# Shaping a nanobody against the MsrB domain of Helicobacter pylori

The target was the MsrB domain of Helicobacter pylori MsrA/MsrB, a peptide methionine sulfoxide reductase that repairs oxidized methionine in proteins. The site consisted mostly of loops, with a small contribution from strands.

Target sequence: DEVLKKKLTKLQYEVTQNKHTEKPFENEYYNKEEEGIYVDITTGEPLFSSADKYDSGCGWPSFSKPINKDVVKYEDDESLNRKRIEVLSRIGKAHLGHVFNDGPKELGGLRYCINSAALRFIPL

Starting nanobody (VHH): QLQLVESGGGLVQAGGSLRLSCTASGSINHAGWFRQGPGKEREFVAYILGSNGDIYYADSVKGRFTISRDNAKNTLYLQMNSLKSEDTAVYYCAATPLNYIRNMVWGKGTRVTVSS

The predicted pose of the binder on its target:
Amino acid sequence: DEVLKKKLTKLQYEVTQNKHTEKPFENEYYNKEEEGIYVDITTGEPLFSSADKYDSGCGWPSFSKPINKDVVKYEDDESLNRKRIEVLSRIGKAHLGHVFNDGPKELGGLRYCINSAALRFIPL
Amino acid sequence: QLQLVESGGGLVQAGGSLRLSCTASGSINHAGWFRQGPGKEREFVAYILGSNGDIYYADSVKGRFTISRDNAKNTLYLQMNSLKSEDTAVYYCAATPLNYIRNMVWGKGTRVTVSS
Repeated sequence: DEVLKKKLTKLQYEVTQNKHTEKPFENEYYNKEEEGIYVDITTGEPLFSSADKYDSGCGWPSFSKPINKDVVKYEDDESLNRKRIEVLSRIGKAHLGHVFNDGPKELGGLRYCINSAALRFIPL
Repeated sequence: QLQLVESGGGLVQAGGSLRLSCTASGSINHAGWFRQGPGKEREFVAYILGSNGDIYYADSVKGRFTISRDNAKNTLYLQMNSLKSEDTAVYYCAATPLNYIRNMVWGKGTRVTVSS
């Protein structure tokens, strides 16, 4: 989208629109602990809360669940010769990252592994 | 509790090679190598995701270092070729346990010194 190319940095555009994955441990939010909300960089839709963020050791920001079940959509992803479940934002349809079943059991067992460049942090 | 023990560090001449090993006391999920050079913050070097086997390298080591693992031995390796003086650092193994654990576990580190 022409509007998105003007609004987003190249990295943000490539991640959200072309499904690029940031480098682990070299992205803005992987170790961020400040309280707040993570919104879709493309639309401002709230997607994740810091209360659901945890240190998974995967190298990207990890959440146990979205802020609301309805804010994300899922698709099968067999790119890179791997089977993964892609997570997209509901409104913006932005590529966010992937969800895995190796999350903490007490938090529901899921790990939402999300690109920092798909998010904007809004402090409380 | 998962424990990690690094080995293979030492003094090596620039242009040389060294192979680091990290033996885990149990099964591991995500794992990799980090390093901290003199006066610098700890930085990512190489990482393998347990979820799908994807491998990542820091730009500064890409093409020169190779990470691998042997799951039967719970062992992670870092082959370091074409070493440069800027590779001088304490190298840390880090991993998450298999089957749900929130936090990474770190080894004590092994020192690599590259002489010019």

All structures here were computer models, and all effects on binding were predicted from them, not measured. Numbering runs sequentially along each chain and follows no antibody scheme.

At the start, the binder's Phe34, Phe44 and Tyr47 gathered around target Phe25. Its second complementarity-determining region (CDR2) reached target Arg82, Arg84 and Arg111, while CDR1 met target Cys58 and CDR3 lay against target Tyr54, Gly57 and Pro104. Each mutant was made from, and compared with, the incumbent, the best design up to that point.

## CDR3 and its neighbors across the site

Mutant 1 combined H30N in CDR1 with Y100R in CDR3 and gave a large predicted loss. Binder His30 had rested on target Cys58, and binder Tyr100 on target Gly103 and Pro104. Both rings were replaced, but the mutant could not be placed reliably, so neither substitution could be singled out.

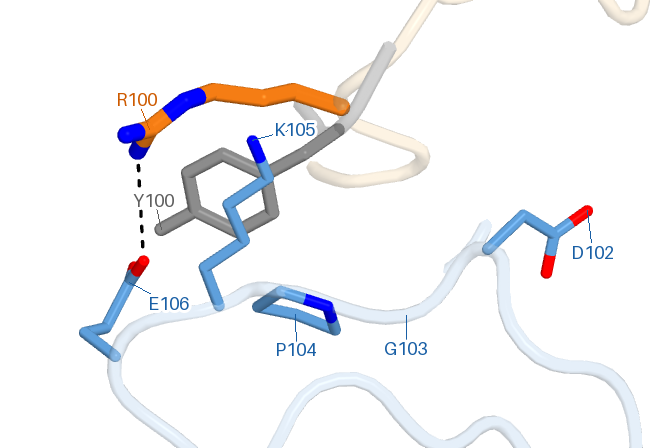
Y100R beside target Asp102 to Glu106, with the old side chain in gray, the new one in orange and target residues in blue. These views use one predicted model apiece and draw its polar contacts as dashes; the discussion ignores those that don't recur across predictions.

Mutant 2, Y100N with I101A, was computed to be favorable and became the incumbent. Binder Asn100 gave up the tyrosine's contacts, and Ala101, replacing an isoleucine with no lasting partner, only grazed the target. Nearby, binder Asn103 gained a backbone-to-backbone hydrogen bond with target Asp55. Smaller side chains may have let the CDR3 main chain settle more comfortably.

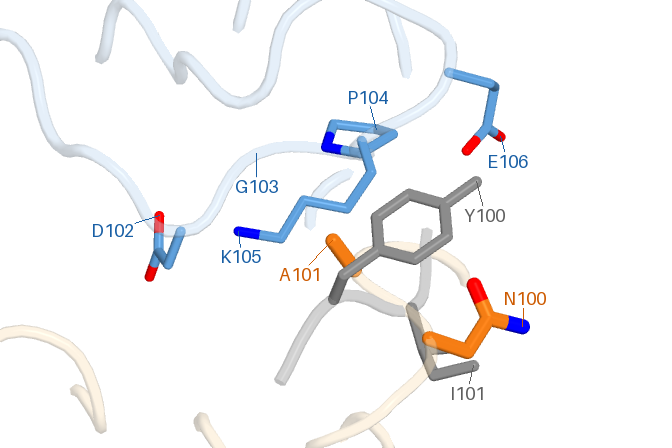
Y100N and I101A beside target Asp102, Gly103 and Pro104.

A large predicted loss followed S51K, R102V and M104T in mutant 3. In the incumbent, binder Ser51 touched target Phe100 and hydrogen-bonded to Arg111, binder Arg102 formed a salt bridge with target Glu106, and binder Met104 covered target Phe25 and Gly57. A lysine near the target's arginine could have been repelled, though no dependable model was available to show it.

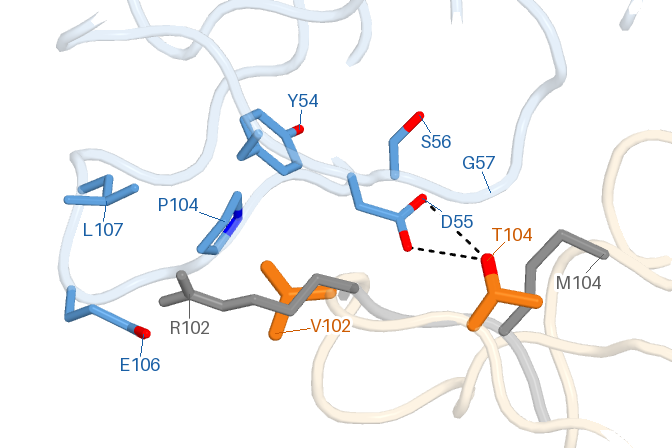
R102V and M104T with target Tyr54, Gly57, Pro104 and Glu106.

Mutant 4 carried H30Y, Y47L and A101V and was computed to be strongly unfavorable. Binder Tyr47, at the base of CDR2, had lain against target Phe25, Gly57 and Cys58 and hydrogen-bonded to the Gly57 backbone. Leucine offers neither a ring nor a hydroxyl, but the other substitutions also added bulk, and the uncertain complex left the cause open.

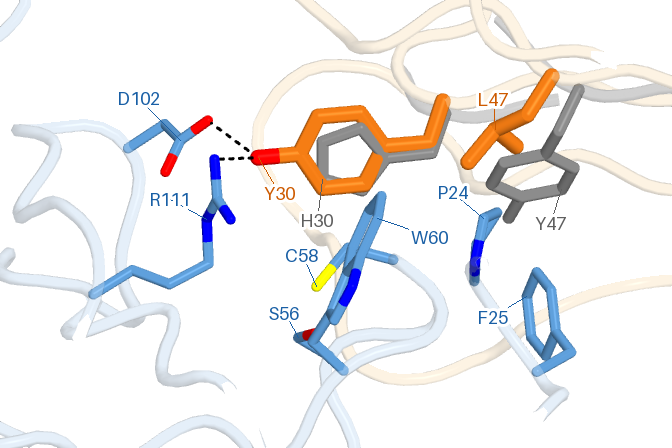
H30Y and Y47L among target Phe25, Ser56, Cys58 and Trp60.

In mutant 5, H30N with L98K brought a large predicted loss. Binder His30 had leaned on target Cys58, whereas Leu98 in CDR3 had no consistent partner. No trustworthy arrangement emerged, and the old contacts did not explain the size of the effect.

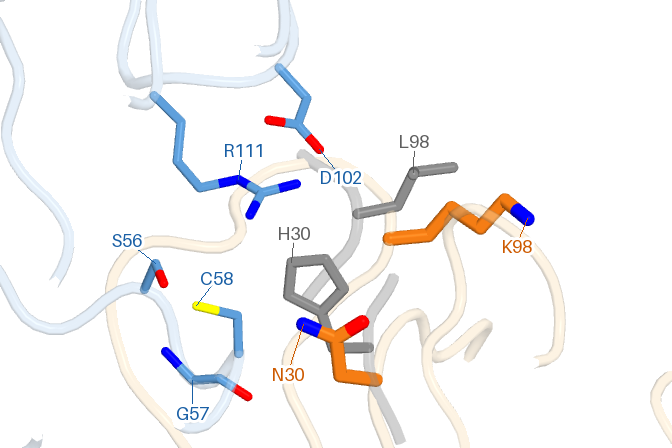
H30N and L98K with target Ser56, Gly57 and Cys58.

R102V alone, mutant 6, was computed to be strongly unfavorable. Binder Arg102 had rested on target Pro104 while pairing with Glu106, and with valine the nanobody found no convincing position. This incumbent apparently depended on the arginine's charge or reach.

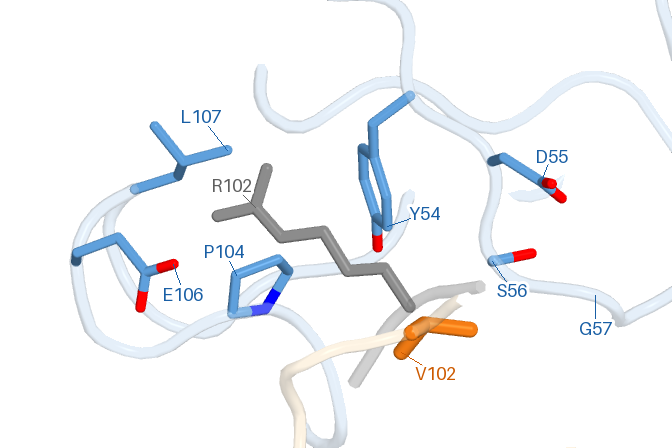
R102V near target Tyr54, Pro104 and Glu106.

## CDR2 and the surface around target Cys58 and Arg111

Mutant 7 joined H30N, L49D and N52S for a predicted gain, and all were carried forward. Binder Leu49 had contacted target Cys58 and Trp60; aspartate instead formed a salt bridge with target Arg111, despite the like charge of nearby Asp102. Binder Asn30 hydrogen-bonded to the backbone of target Ser56. Binder Ser52 kept a backbone hydrogen bond to target Arg82 and settled against Arg84 and Phe100.

The neighbors adjusted too. Binder Ser51 switched its hydrogen bond from target Arg111 to Asp102, and binder Tyr47 lost its bond to target Gly57 but reached Trp60. The new charge pair was a plausible contributor, although it was not isolated. H30N had also appeared in mutants 1 and 5, a reminder that a combination's outcome says little about any single member.

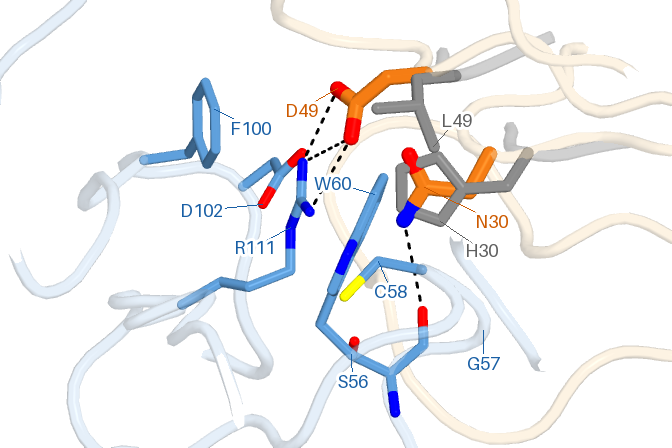
H30N and L49D among target Ser56, Cys58, Trp60, Asp102 and Arg111.

Y47I and M104H gave mutant 8 a large predicted loss. Binder Tyr47 had spanned target Phe25, Cys58 and Trp60, and binder Met104 had lain over target Gly57. Branched isoleucine may have been a poor substitute for a flat ring, but the placement was unreliable and the histidine could also have mattered.

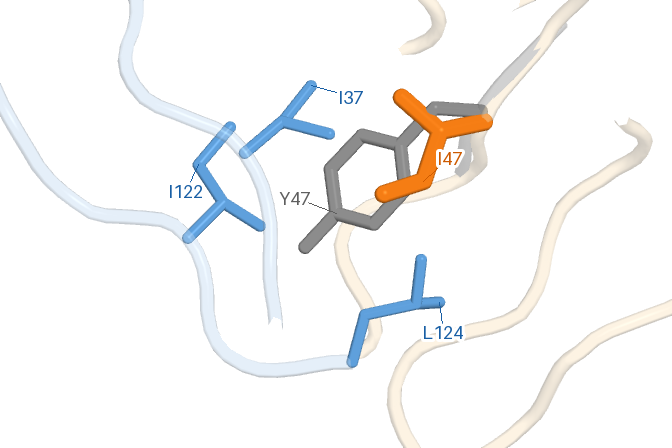
Y47I, with the old binder laid onto the new pose and target Ile37, Ile122 and Leu124 drawn.

## CDR3 and the target's Phe100 to Glu106 segment

Mutant 9, S51A with R102V, was computed to be favorable and replaced the incumbent. Binder Ala51 lost the serine's hydrogen bond but fitted against target Phe100 and Asp102. Binder Val102 retained contact with target Tyr54 and Pro104, whose rings suit a nonpolar neighbor, without the salt bridge to Glu106. Elsewhere, binder Asn30 gained contact with target Gly57 and Cys58.

The same valine had been costly in mutant 6. Either Ala51 or the substitutions inherited from mutant 7 presumably made the arginine dispensable.

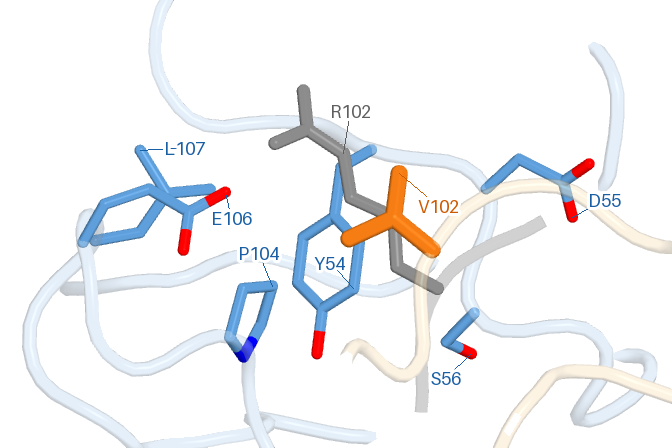
R102V with target Tyr54, Asp55, Pro104 and Glu106.

With N99R, mutant 10 was computed to be essentially neutral, and the incumbent stayed. Neither side chain at this CDR3 position engaged the target consistently, so the added charge seemed to have no partner to exploit.

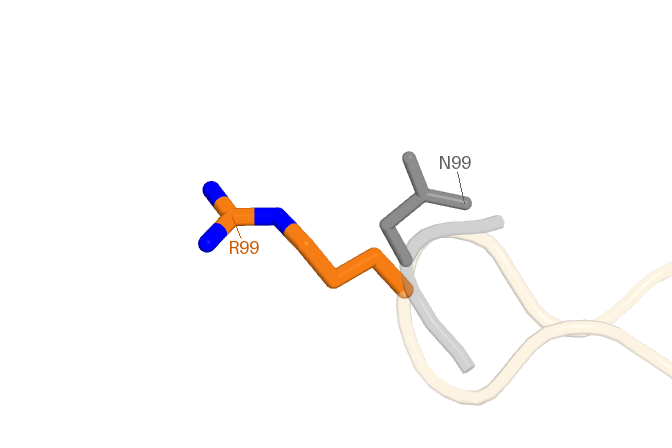
N99R, with no target residue close enough to be drawn.

## CDR1, CDR2 and the target's aromatic and charged patches

Mutant 11 combined N29H, D49E and M104Q and showed a large predicted loss. Binder His29 preserved the asparagine's hydrogen bond to target Asp102, and binder Glu49 still paired with target Arg111. Binder Gln104 bonded to the target Gly57 backbone but lacked methionine's contacts with Phe25 and Asp55. Binder Asn30 no longer nestled against target Gly57 and Cys58, and binder Tyr47 left target Trp60 while gaining hydrogen bonds to the target backbone. New polar contacts apparently did not compensate for a poorer fit.

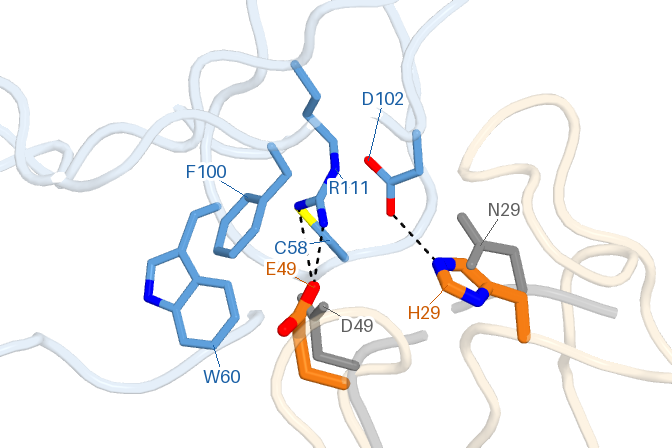
D49E and N29H near target Trp60, Asp102 and Arg111.

Y47H, mutant 12, was computed to be slightly unfavorable. Binder His47 still touched target Phe25 and Cys58 and added a hydrogen bond to the Cys58 backbone, but no longer reached Trp60. The smaller ring seemed to do most of tyrosine's job.

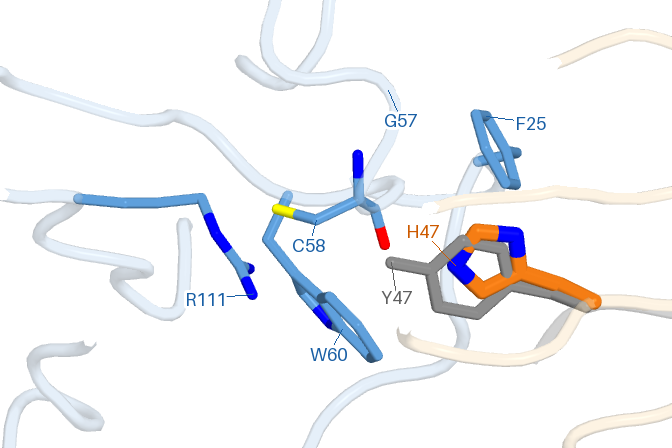
Y47H among target Phe25, Gly57, Cys58 and Trp60.

For mutant 13, A51P with S52D, the result was a large predicted loss. Binder Pro51 lost alanine's contacts with target Phe100 and Asp102, and binder Asp52 merely brushed target Arg82, where serine had made a backbone hydrogen bond. Binder Asn30 also lost its hold on target Ser56 to Cys58. Proline restricts the backbone and may have reshaped CDR2, though it was not tested alone.

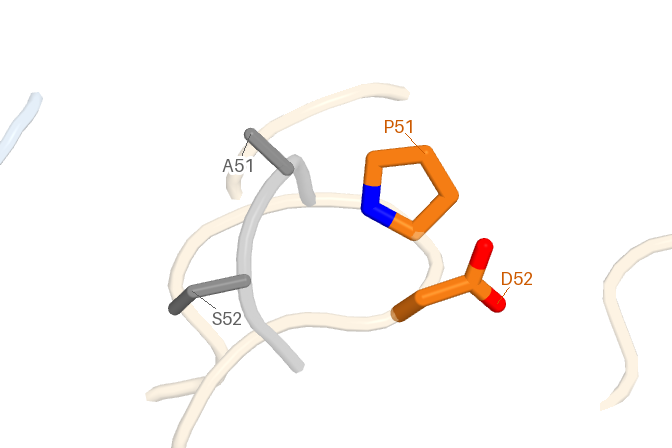
S52D and A51P, with the old binder laid onto the new pose and no target residue near enough to be drawn.

Mutant 14, bearing N30L, G53Q and D54Q, was computed to be strongly unfavorable. Leucine could not reproduce the side-chain hydrogen bonding of binder Asn30, and neutral glutamine could not replace the salt bridges from binder Asp54 to target Arg82 and Arg84. Binder Gly53, which only skimmed target Arg82, may have helped the loop turn. Without a credible complex, these explanations could not be separated.

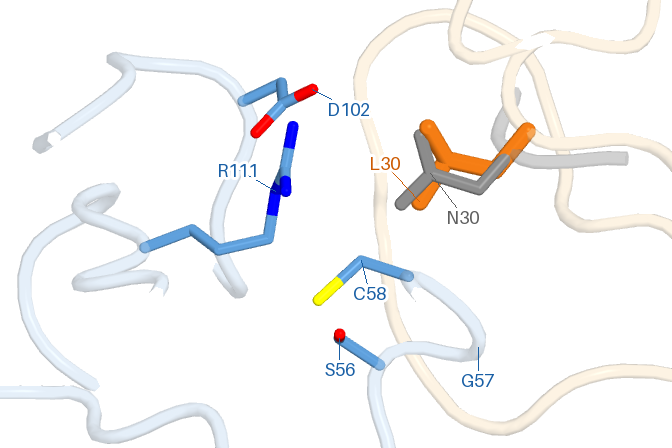
N30L near target Ser56, Gly57 and Cys58.

S52D with A101T produced a predicted loss in mutant 15. Binder Asp52 gained a salt bridge with target Arg84 but lacked serine's backbone hydrogen bond to Arg82. Binder Thr101 stayed as peripheral as alanine, and binder Asn30 slipped off target Cys58. An extra charge pair thus did not guarantee a better prediction.

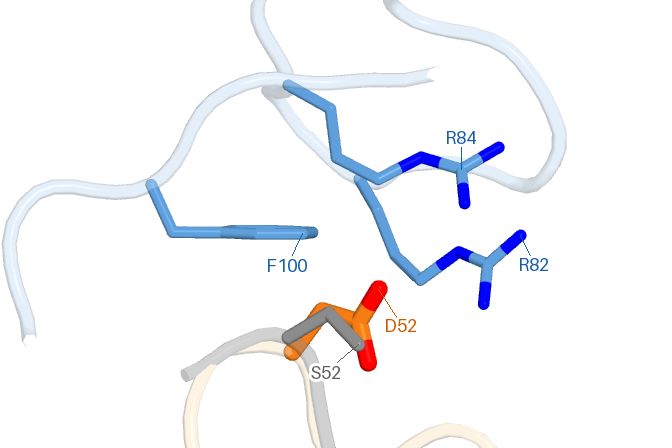
S52D beside target Arg82, Arg84 and Phe100.

D49E by itself, mutant 16, caused a large predicted loss. Binder Asp49 had paired with target Arg111, and lengthening it by one methylene left the complex poorly defined. Together with mutant 11, this suggested that the position needed a particular reach as well as a suitable charge.

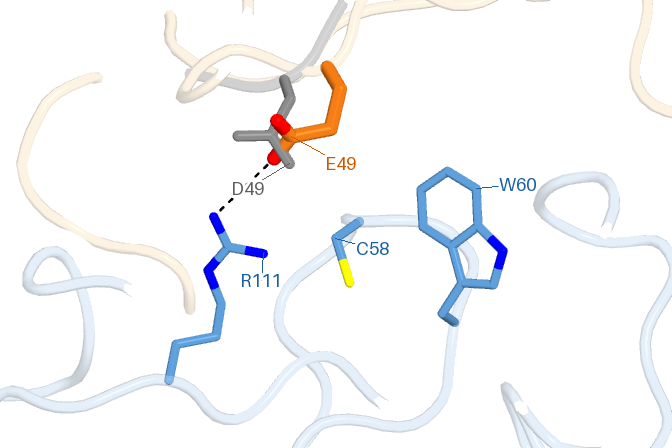
D49E with target Cys58, Trp60 and Arg111.

Mutant 17, N29G, gave a slight predicted gain and was kept. Glycine removed the hydrogen bond from binder Asn29 to target Asp102, while binder Asn100 and Ala101 gained backbone-to-backbone bonds with that same residue. Removing a CDR1 side chain may have made room for CDR3 to approach.

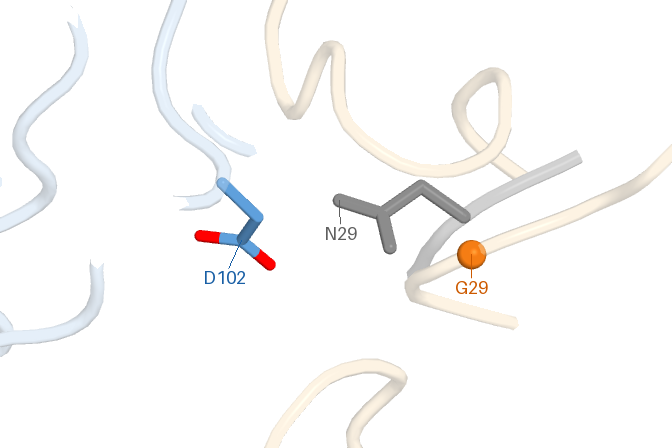
N29G beside target Asp102.

## The whole interface

Mutant 17 was the best design overall, with a large predicted gain over the start and a confidently modelled interface. It carried N29G, H30N, L49D, S51A, N52S, Y100N, I101A and R102V.

Final sequence: QLQLVESGGGLVQAGGSLRLSCTASGSIGNAGWFRQGPGKEREFVAYIDGASGDIYYADSVKGRFTISRDNAKNTLYLQMNSLKSEDTAVYYCAATPLNNAVNMVWGKGTRVTVSS

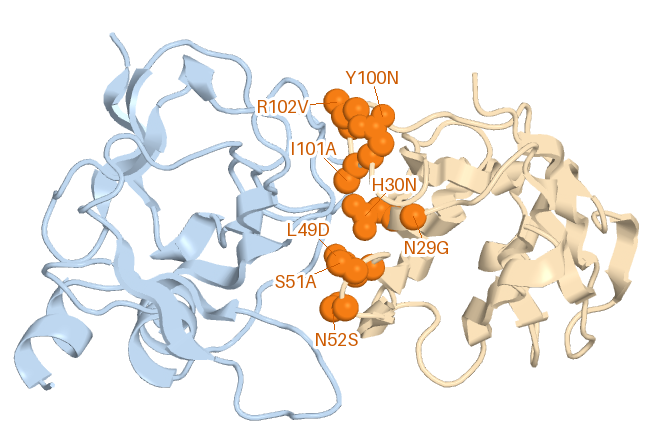
The final complex, with the target in pale blue, the binder in pale orange and side chains that differ from the start as orange spheres.

The predictions favored aromatic cover for the target's Pro24, Phe25 and Trp60, supplied by binder Phe34, Phe44, Tyr47 and Tyr56. Only position 47 was varied, and tyrosine narrowly outdid histidine there. The target's basic residues were met by short acids: binder Asp49 with target Arg111, binder Asp54 with target Arg82 and Arg84, and the untested binder Asp59 with target Lys23.

Elsewhere the favored binder had compact side chains: Gly29, Asn30 against the target's Ser56 to Cys58 loop, and Ala51 and Ser52 against target Phe100. Its CDR3 used the backbone of Asn100, Ala101 and Asn103 to bond with target Asp102 and Asp55, while nonpolar Val102 and Met104 covered target Tyr54, Pro104 and Gly57.

The predictions argued against lengthening binder Asp49, and against removing binder Arg102 without supporting substitutions elsewhere. With less certainty, because they were tried only in combinations, they also disfavored aliphatic residues at binder position 47, lysine or proline at 51, aspartate at 52, loss of the acid at 54 and polar replacements at 104.